Single swaps in a nanobody against the bacterial protein US82_C0021G0005

The target was UPF0102 protein US82_C0021G0005, from Bacteria. The binder was a nanobody, a single antibody domain that reaches its target mainly through three loops, CDR1, CDR2 and CDR3. Residues in both chains are numbered sequentially from the first one shown.

Target sequence: MSIFKRKGSLSVGERGEKAAAEYLKGAGYSILETNFCNKTGHRIGEIDILAKHGEEIVFVEVKTRIITQNQILPEENITNSKLYKLSKIAAFYINKNNLQNVAYRFDAITLIADSNENKAKLKHIRNIFI

Starting binder sequence: QVQLVESGGGLVQAGGSLRLSCAASGRIFDDDLIGWFRQAPGKEREFVAVVHWGDGSTDYAHSVKGRFTISRDNAKNTVYLQMNSLKPEDTAVYYCAVFRLDWLLDLSTYWGQGTQVTVSS

Backbone model:
């Protein structure tokens, strides 16, 4: 996106993840890690934001969309395959950090930037894995 | 783009109450979060309470839930923190903050200067 290239080297996705992390801090979350993945062995998956809310560990998936014309982009739903991969990398994190006795959940954050309206909207969906 | 001025701090005995105010001098947008944070000497700044400006939804730190109430007055561009059943552990500088997402996906945070709350035993 041309306007986002002027804001430095961060991709749209990286900008969305950074914004989501700062938003969560304002909403009362503590950010534990960002862009977590297993460092060795076969790649299990990736967690965009690891956060804490109260006593819960919260695994957050971030999606960023740009609307630059009168287009209606399809809603990108989190597939069962994506949820499965998220659960696997989350289990890896829990075992690595001995968090087996800690409550946890999965959330999604969607950011939509609309250059036609000069507006952005963030939607935080809790418990996407009920 | 927005300036925040906290007021209402002071010295109070344990079990007492105080009401903090955060007056904004610029526009507050519907999707903004406005919250209270506090910092005790030698401690990191910690979340206290937050309200979503547009829909009025709120959240609280566990340590203050049931004792503190955040509210907003859209007409006065002001957020309040009613603090009841105060404890010495609530002693801190209290900061108001606005969290704003712009259309370029930059999140801006605007902080007030803080107001001191001291709870004596």
């Amino acid at each position: 996106m041309s306007i986002f290239k002027r804001k430095g080297s961060l991709s749209v996705g990286e900008r969305g993840e950074k914004a989501a992390a700062e938003y969560l801090k304002g909403a009362g979350y503590s950010i534990l890690e960002t862009n977590f993945c297993n460092k060795t062995g076969h790649r299990i998956g990736e967690i965009d934001i690891l956060a804490k809310h109260g006593e819960e560990i919260v695994f957050v998936e971030v999606k960023t969309r740009i609307i630059t014309q009168n287009q209606i982009l399809p809603e990108e739903n989190i597939t069962n395959s994506k949820l499965y991969k998220l659960s696997k990398i989350a289990a890896f994190y829990i075992n690595k950090n001995n968090l087996q006795n800690v409550a946890y959940r999965f959330d999604a954050i969607t950011l939509i930037a609309d250059s036609n309206e000069n507006k952005a909207k963030l939607k935080h969906i809790r418990n996407i894995f009920i | 783009q927005v300036q925040l001025v906290e007021s209402g701090g002071g010295l109070v005995q344990a079990g007492g109450s105080l009401r903090l105010s955060c007056a904004a001098s610029g526009r507050i947008f519907d999707d903004d979060l406005i919250g209270w944070f506090r910092q005790a000497p030698g401690k990191e700044r910690e979340f206290v309470a937050v309200v979503h400006w547009g829909d009025g939804s709120t959240d609280y730190a566990h340590s203050v839930k049931g004792r503190f109430t955040i509210s907003r007055d859209n007409a006065k561009n002001t957020v309040y923190l009613q603090m009841n059943s105060l404890k010495p552990e609530d002693t801190a500088v209290y900061y108001c903050a606005v969290f704003r997402l712009d259309w370029l996906l930059d999140l801006s945070t605007y902080w007030g200067q803080g107001t001191q709350v001291t709870v004596s035993s």

The site on the target combined a helix, running through R15, A19, E22, Y23 and A27, with neighboring strands that carried L111, A113, K119 and K121. It therefore offered greasy and aromatic surface beside charged groups. In the starting model, the binder's CDR3 supplied most of the contacts: L101, W103, L104, L105 and L107 all lay against the target, and D106 formed salt bridges with the target's K7 and R15. All structures here were modelled, and every verdict on binding was computed from those models, not measured.

Each variant below carried one swap and was compared with the current lead, which at first was the starting design.

1. The first swap was L to H at position 107, in CDR3. As far as binding the target goes, it was predicted to be strongly detrimental, and the starting design stayed the current lead. L107 had rested against the target's E22 and Y23, its greasy side chain beside an aromatic ring. With H there, the model could not settle on a reliable placement, so no new contacts could be read. A likely reason is that H is more polar than L and gives up some of the greasy contact with Y23.

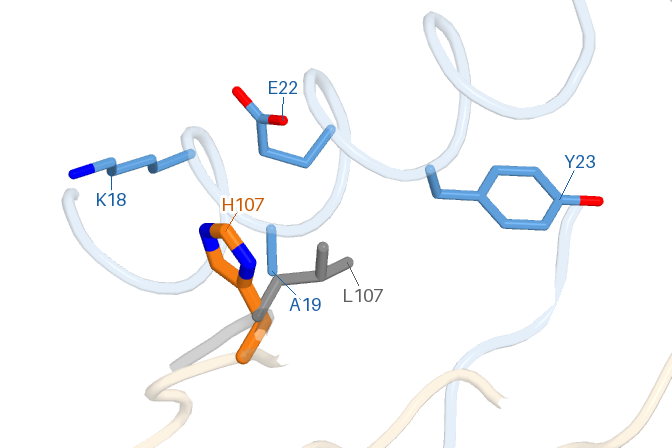
L to H at position 107, with the old side chain in gray, the new one in orange and the target's K18, A19, E22 and Y23 in blue. Only one of the repeated predictions is pictured each time, with dashes for its possible hydrogen bonds; only those that persist from model to model count as bonds in the text.

2. The next swap was F to Y at position 99, also in CDR3. The variant was predicted to bind the target better, and it became the current lead. F99 had touched the target's G26, which has no side chain to offer, whereas Y99 lay against Y23. Other contacts moved too: the binder's L33 left Y23 and A27 for L122, D31 met K119, F37 met A27, and F47 lost A27. Y keeps the aromatic ring of F and adds a polar hydroxyl, which may suit the ring of Y23 and its partly polar surroundings. The shifts elsewhere may have contributed as well.

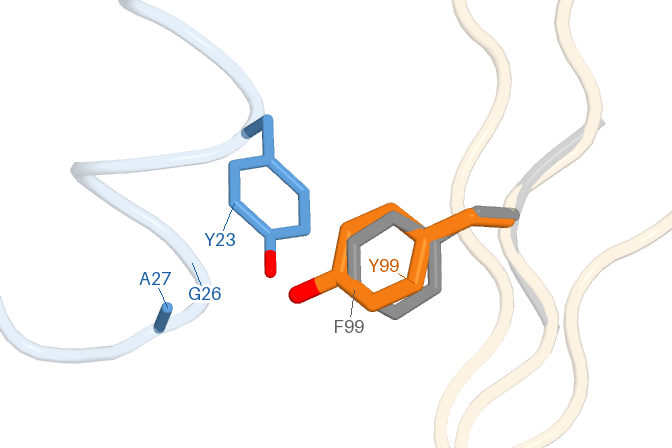
F to Y at position 99, shown with the target's Y23, G26 and A27, the old binder laid onto the new pose.

3. H to I at position 52, in CDR2, followed. Against the current lead, this swap was predicted to leave the binder essentially unchanged, so the lead was kept. H52 had sat against the target's K121. I52 gave up that contact and only grazed Y23, while the whole binder shifted. L33 returned to Y23, G26 and A27, but D31 lost K119, L33 lost L122 and F37 lost A27. The gains and losses may simply have offset each other, which would suggest that the contact between H52 and K121 was not essential.

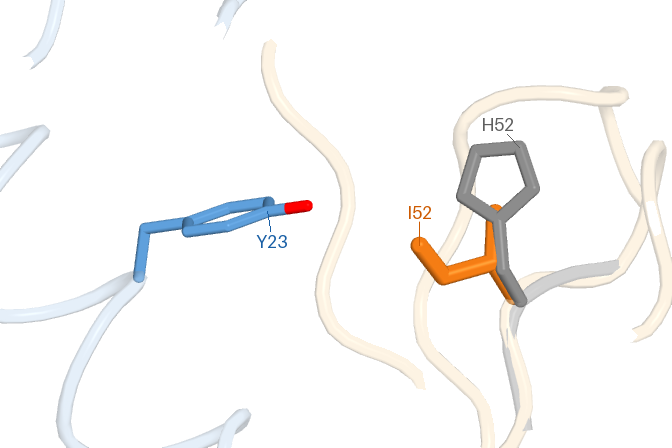
H to I at position 52, shown with the target's Y23, the old binder laid onto the new pose.

4. Position 107 was then revisited with L to F. For the binder in complex with the target, this was predicted to be an affinity-reducing change, and the current lead stayed in place. L107 had lain against the target's E22 and Y23; F107 kept both and added A19. Nearby, L33 regained Y23 and F47 regained A27 and G28, while D31 lost K119, L33 lost L122 and F37 lost A27. The contacts at 107 do not explain the drop, since they grew. The larger ring may have cost something in fit, and the contacts lost elsewhere may also have mattered.

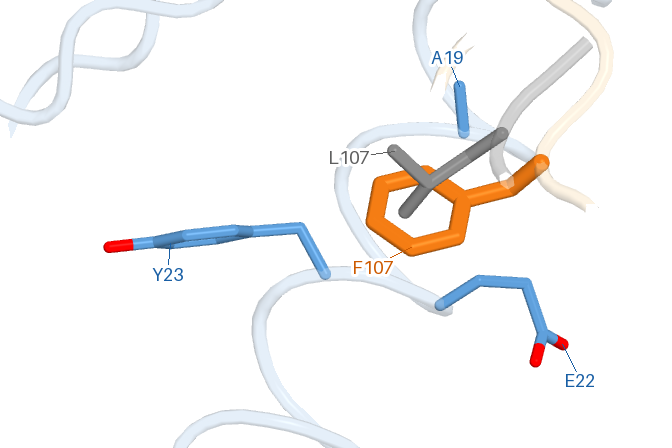
L to F at position 107, shown with the target's A19, E22 and Y23.

5. W to L at position 103, in the middle of CDR3, came next. In this variant, recognition of the target was predicted to be improved over the current lead, and it became the new lead. W103 had spread across the target's I3, S115, N118 and K119. The smaller L103 let go of I3 and K119, kept S115 and N118, and reached A113 and D114. Close by, L105 gained T64 and lost L111, and L101 lost L122. A smaller greasy side chain probably fitted better against A113 and its neighbors than the bulky W did.

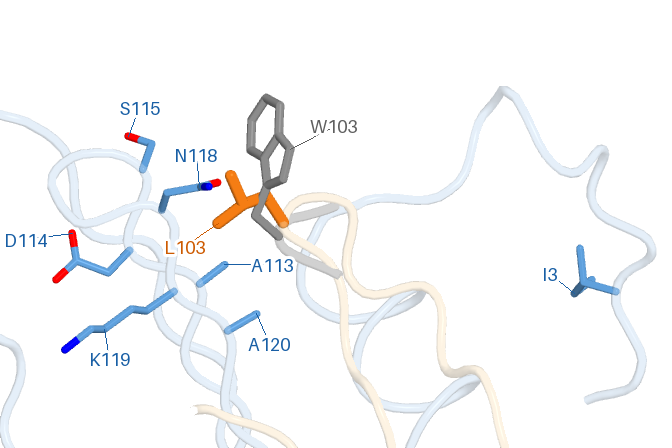
W to L at position 103, shown with the target's I3, A113, D114, S115, N118, K119 and A120.

6. The following swap was D to I at position 102, between two CDR3 residues that faced the target. As far as binding the target goes, it was predicted to be severely detrimental, and the current lead was retained. D102 had made only slight contact with the target's A120, and the variant could not be placed with confidence. So small a contact does not account for so large a loss. One possibility is that the negative charge of D helped in a neighborhood containing K119 and K121, though no salt bridge was modelled there.

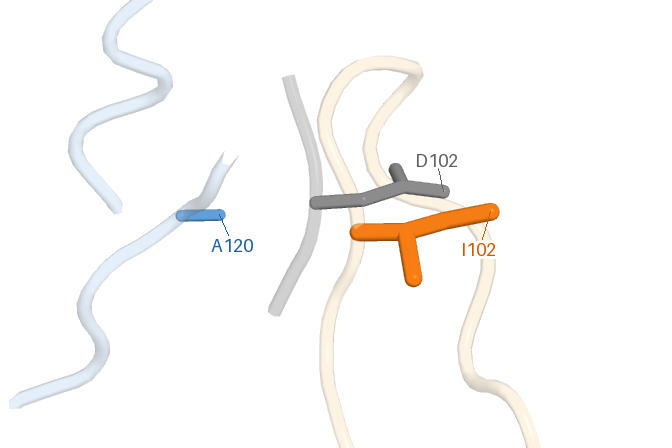
D to I at position 102, shown with the target's A120.

7. At position 33, in CDR1, L was swapped for I. The variant was predicted to bind the target about as well as the current lead, which was therefore kept. L33 had touched the target's L122, and I33 touched the same residue. The two side chains are equal in size and similarly greasy, differing only in where they branch, which probably explains why so little changed.

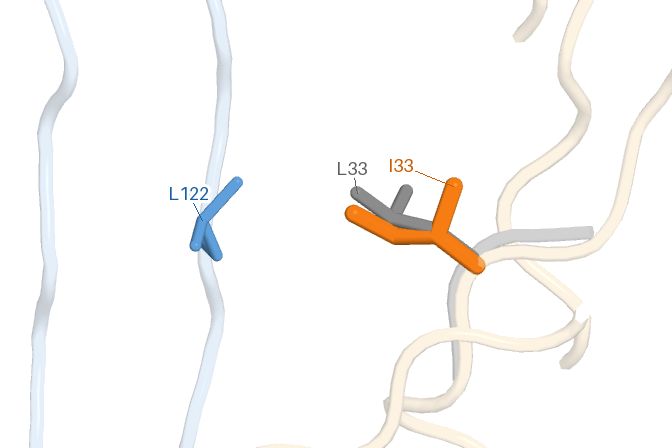
L to I at position 33, shown with the target's L122.

8. L to Q at position 101, in CDR3, was tried next. Against the current lead, this swap was predicted to leave the binder a much poorer one, and the lead did not change. L101 had nestled against the target's L111, A120 and K121. No dependable pose emerged for Q101, so its contacts are unknown. Q is about as long as L but polar, and it probably paid a price for facing the greasy L111 and A120.

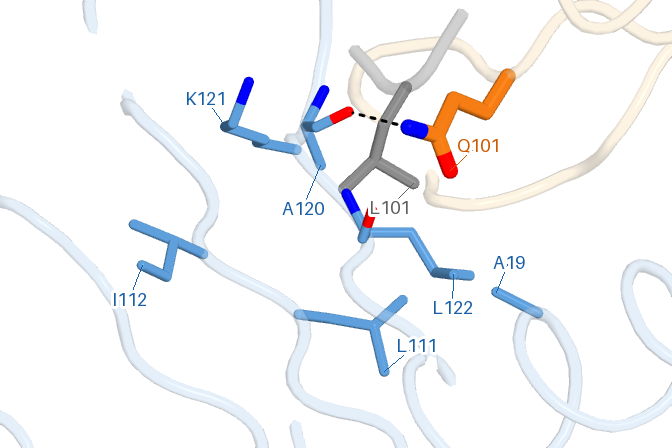
L to Q at position 101, shown with the target's A19, L111, I112, A120, K121 and L122.

9. The same position then received L to F. For the binder in complex with the target, this was predicted to be a strongly affinity-reducing change, and the current lead was held. L101 had the same neighbors as before, L111, A120 and K121, and again the variant's placement was too uncertain to interpret. F is greasy, so polarity cannot be the fault here. Its greater bulk is the likelier one, suggesting that this spot limits size as well as polarity.

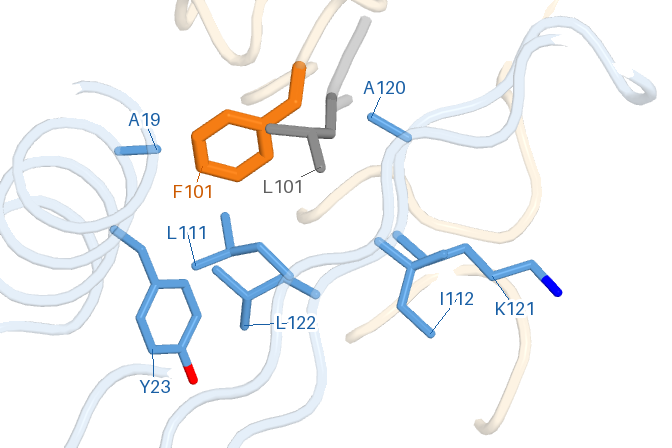
L to F at position 101, shown with the target's A19, Y23, L111, I112, A120, K121 and L122.

10. Position 33 came up again, with L to P. In this variant, recognition of the target was predicted to be poorer than in the current lead, which stayed as it was. L33 had met the target's L122; P33 met Y23 instead. D31, two positions away, lost its contact with A120 and the hydrogen bond from its side chain to the backbone of A120, and H52 lost K121. L103 gained K119. P restricts the backbone, which may have disturbed how CDR1 presented D31.

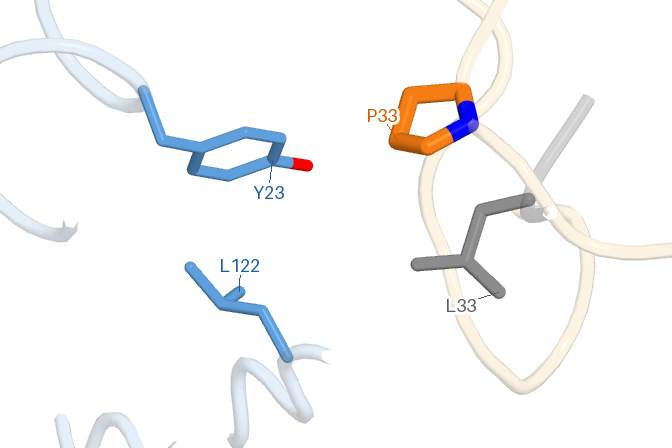
L to P at position 33, shown with the target's Y23 and L122.

11. L to R at position 105, in CDR3, was the next swap. As far as binding the target goes, it was predicted to be highly detrimental, and the current lead remained. L105 had lain against the target's R15, T64 and I66. The model gave no trustworthy position for R105. A positive charge brought close to R15, in a spot where L had touched the greasy I66, is a plausible cause.

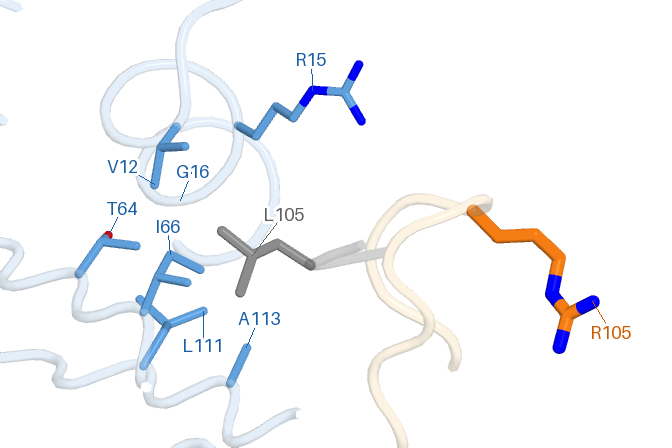
L to R at position 105, shown with the target's V12, R15, G16, T64, I66, L111 and A113, the variant laid onto the earlier design's pose.

12. Position 103 was next changed from L to N. The variant was predicted to bind the target far worse, so L103 was kept in the current lead. L103 had touched the target's A113, D114, S115 and N118. N103 could not be positioned reliably. N is smaller than L and polar, so it would have lost greasy contact with A113, and the polar neighbors apparently did not make up for that.

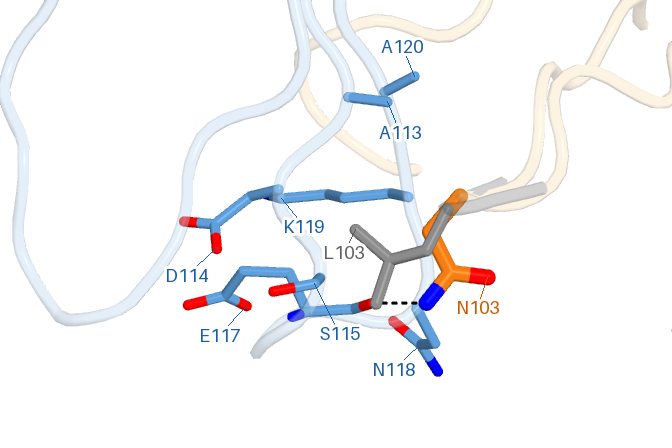
L to N at position 103, shown with the target's A113, D114, S115, E117, N118, K119 and A120.

13. L to P at position 105 followed. Against the current lead, this swap was predicted to leave the binder a much poorer one, and the lead was unchanged. L105 had contacted R15, T64 and I66 on the target, and the P variant yielded no pose worth reading. P is uncharged, so the charge clash suggested for R cannot apply. Instead, its rigid ring probably constrained the loop and offered less greasy reach than L.

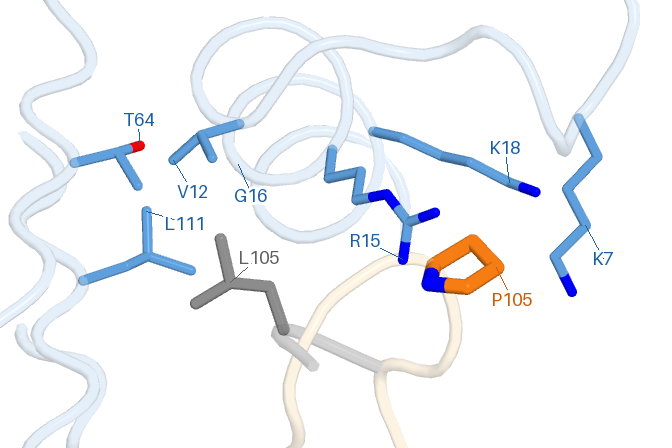
L to P at position 105, shown with the target's K7, V12, R15, G16, K18, T64 and L111, the variant laid onto the earlier design's pose.

14. At position 102, D was then swapped for W. For the binder in complex with the target, this was predicted to be a severely affinity-reducing change, and the current lead kept its D. As before, D102 had only brushed the target's A120, and the variant had no pose that could be relied on. The contacts again leave the size of the loss unexplained. Like I, W removes the negative charge, which fits the idea that the charge matters here without proving it.

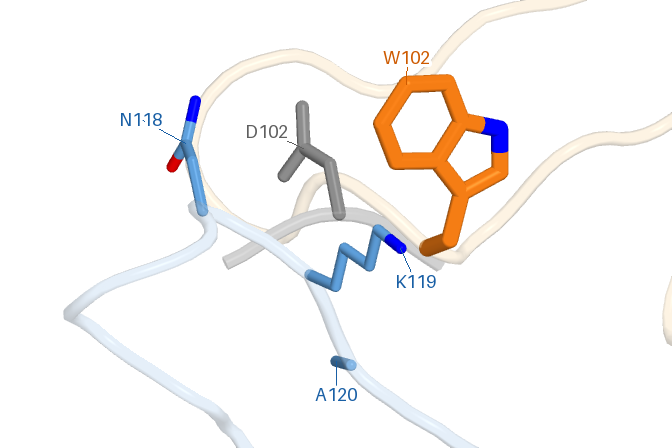
D to W at position 102, shown with the target's N118, K119 and A120.

15. L to R at position 103 was tried next. In this variant, recognition of the target was predicted to be far poorer than in the current lead, which was retained. L103 had touched A113, D114, S115 and N118. R103 kept only N118 of these and added E117 and K119, and the binder as a whole moved. D31 lost K119 and A120, including its hydrogen bond to the backbone of A120, while L33 gained Y23, F37 gained G26 and F47 gained A27. The long, charged side chain probably could not replace L beside A113, and its charge also ended up near that of K119.

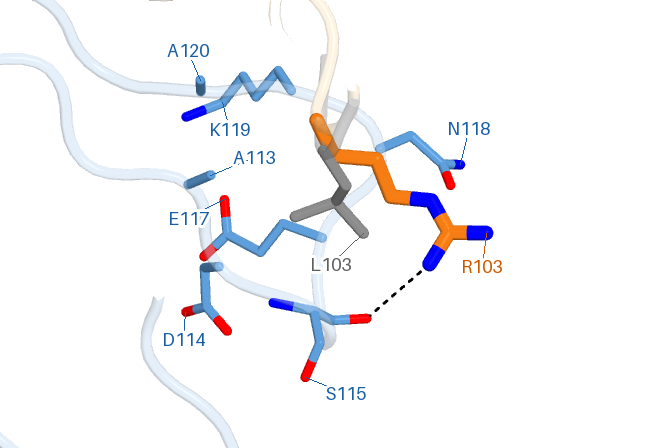
L to R at position 103, shown with the target's A113, D114, S115, E117, N118, K119 and A120.

16. In CDR1, D was swapped for T at position 31. As far as binding the target goes, this was predicted to be neutral, and the current lead was kept. D31 had touched the target's K119 and A120, with a side-chain hydrogen bond to the backbone of A120. T31 preserved all of this. H52 gained a hydrogen bond to the backbone of L122 and L103 gained K119, while L33 lost L122 and L105 lost T64. T is uncharged but can still form hydrogen bonds, which probably explains why it served about as well.

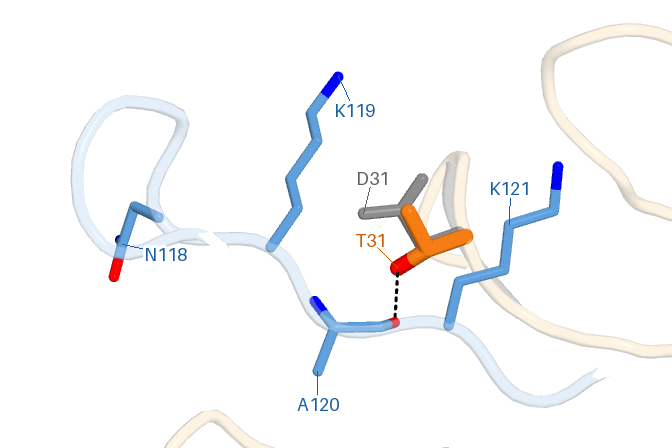
D to T at position 31, shown with the target's N118, K119, A120 and K121.

17. Position 33 was changed once more, from L to F. The variant was predicted to bind the target worse, and the current lead stood. L33 had touched L122; F33 touched both L122 and Y23. The binder shifted, however, and D31 gave up K119, A120 and its hydrogen bond to the backbone of A120, gaining only K121. F37 and F47 both moved onto G26. The larger ring gained a contact of its own, but it may have forced the shift that cost D31 its place.

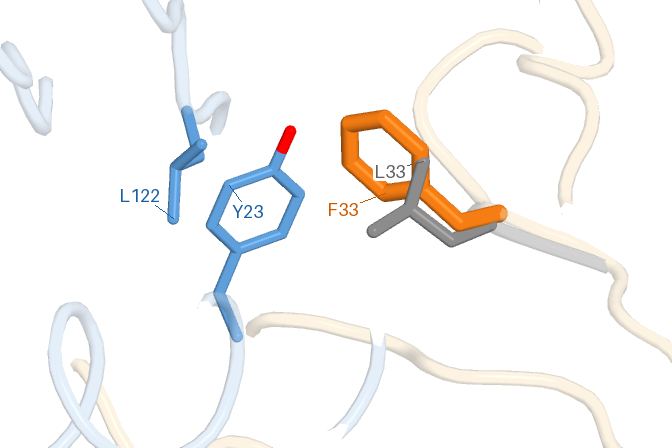
L to F at position 33, shown with the target's Y23 and L122, the old binder laid onto the new pose.

The best design overall carried two swaps, F to Y at position 99 and W to L at position 103. It was predicted to bind far better than the starting design, though its modelled interface earned only moderate confidence.

Final binder sequence: QVQLVESGGGLVQAGGSLRLSCAASGRIFDDDLIGWFRQAPGKEREFVAVVHWGDGSTDYAHSVKGRFTISRDNAKNTVYLQMNSLKPEDTAVYYCAVYRLDLLLDLSTYWGQGTQVTVSS

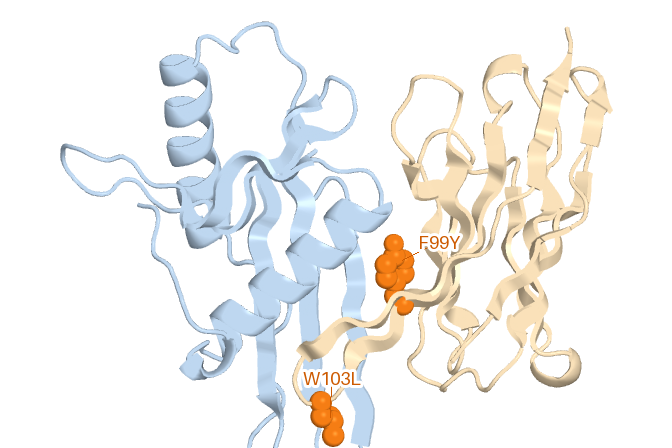
The whole final complex, with the target in pale blue, the binder in pale orange and the side chains that differ from the start as orange spheres.

What this target wants from a binder, according to these predictions, is a CDR3 with well-sized greasy side chains. At position 101, facing L111, A120 and K121, they favor L; both polar Q and bulkier F were heavily penalized. At 103, beside A113, D114, S115 and N118, they favor L over the larger W, and strongly over N or R. At 105, near R15, T64 and I66, L is again preferred, with R and P best avoided. At 107, against A19, E22 and Y23, L did better than F and much better than H.

Position 99 favors Y over F, next to the target's Y23. Position 102 is best left as D, although its slight contact does not show why. In CDR1, position 33 accepts L or I but not P or F, and position 31 accepts D or T, both of which can hydrogen-bond to the backbone of A120. In CDR2, position 52 tolerated I in place of H.

The final model also paired D55 with K121 and D59 with R126 on the target, both as salt bridges. Neither was tested by a swap, but opposite charges make them sensible to keep. Overall, the predictions favor holding the greasy CDR3 contacts at their present size, keeping polar or positively charged side chains out of them, and being wary of swaps that dislodge CDR1 from the strand around A120.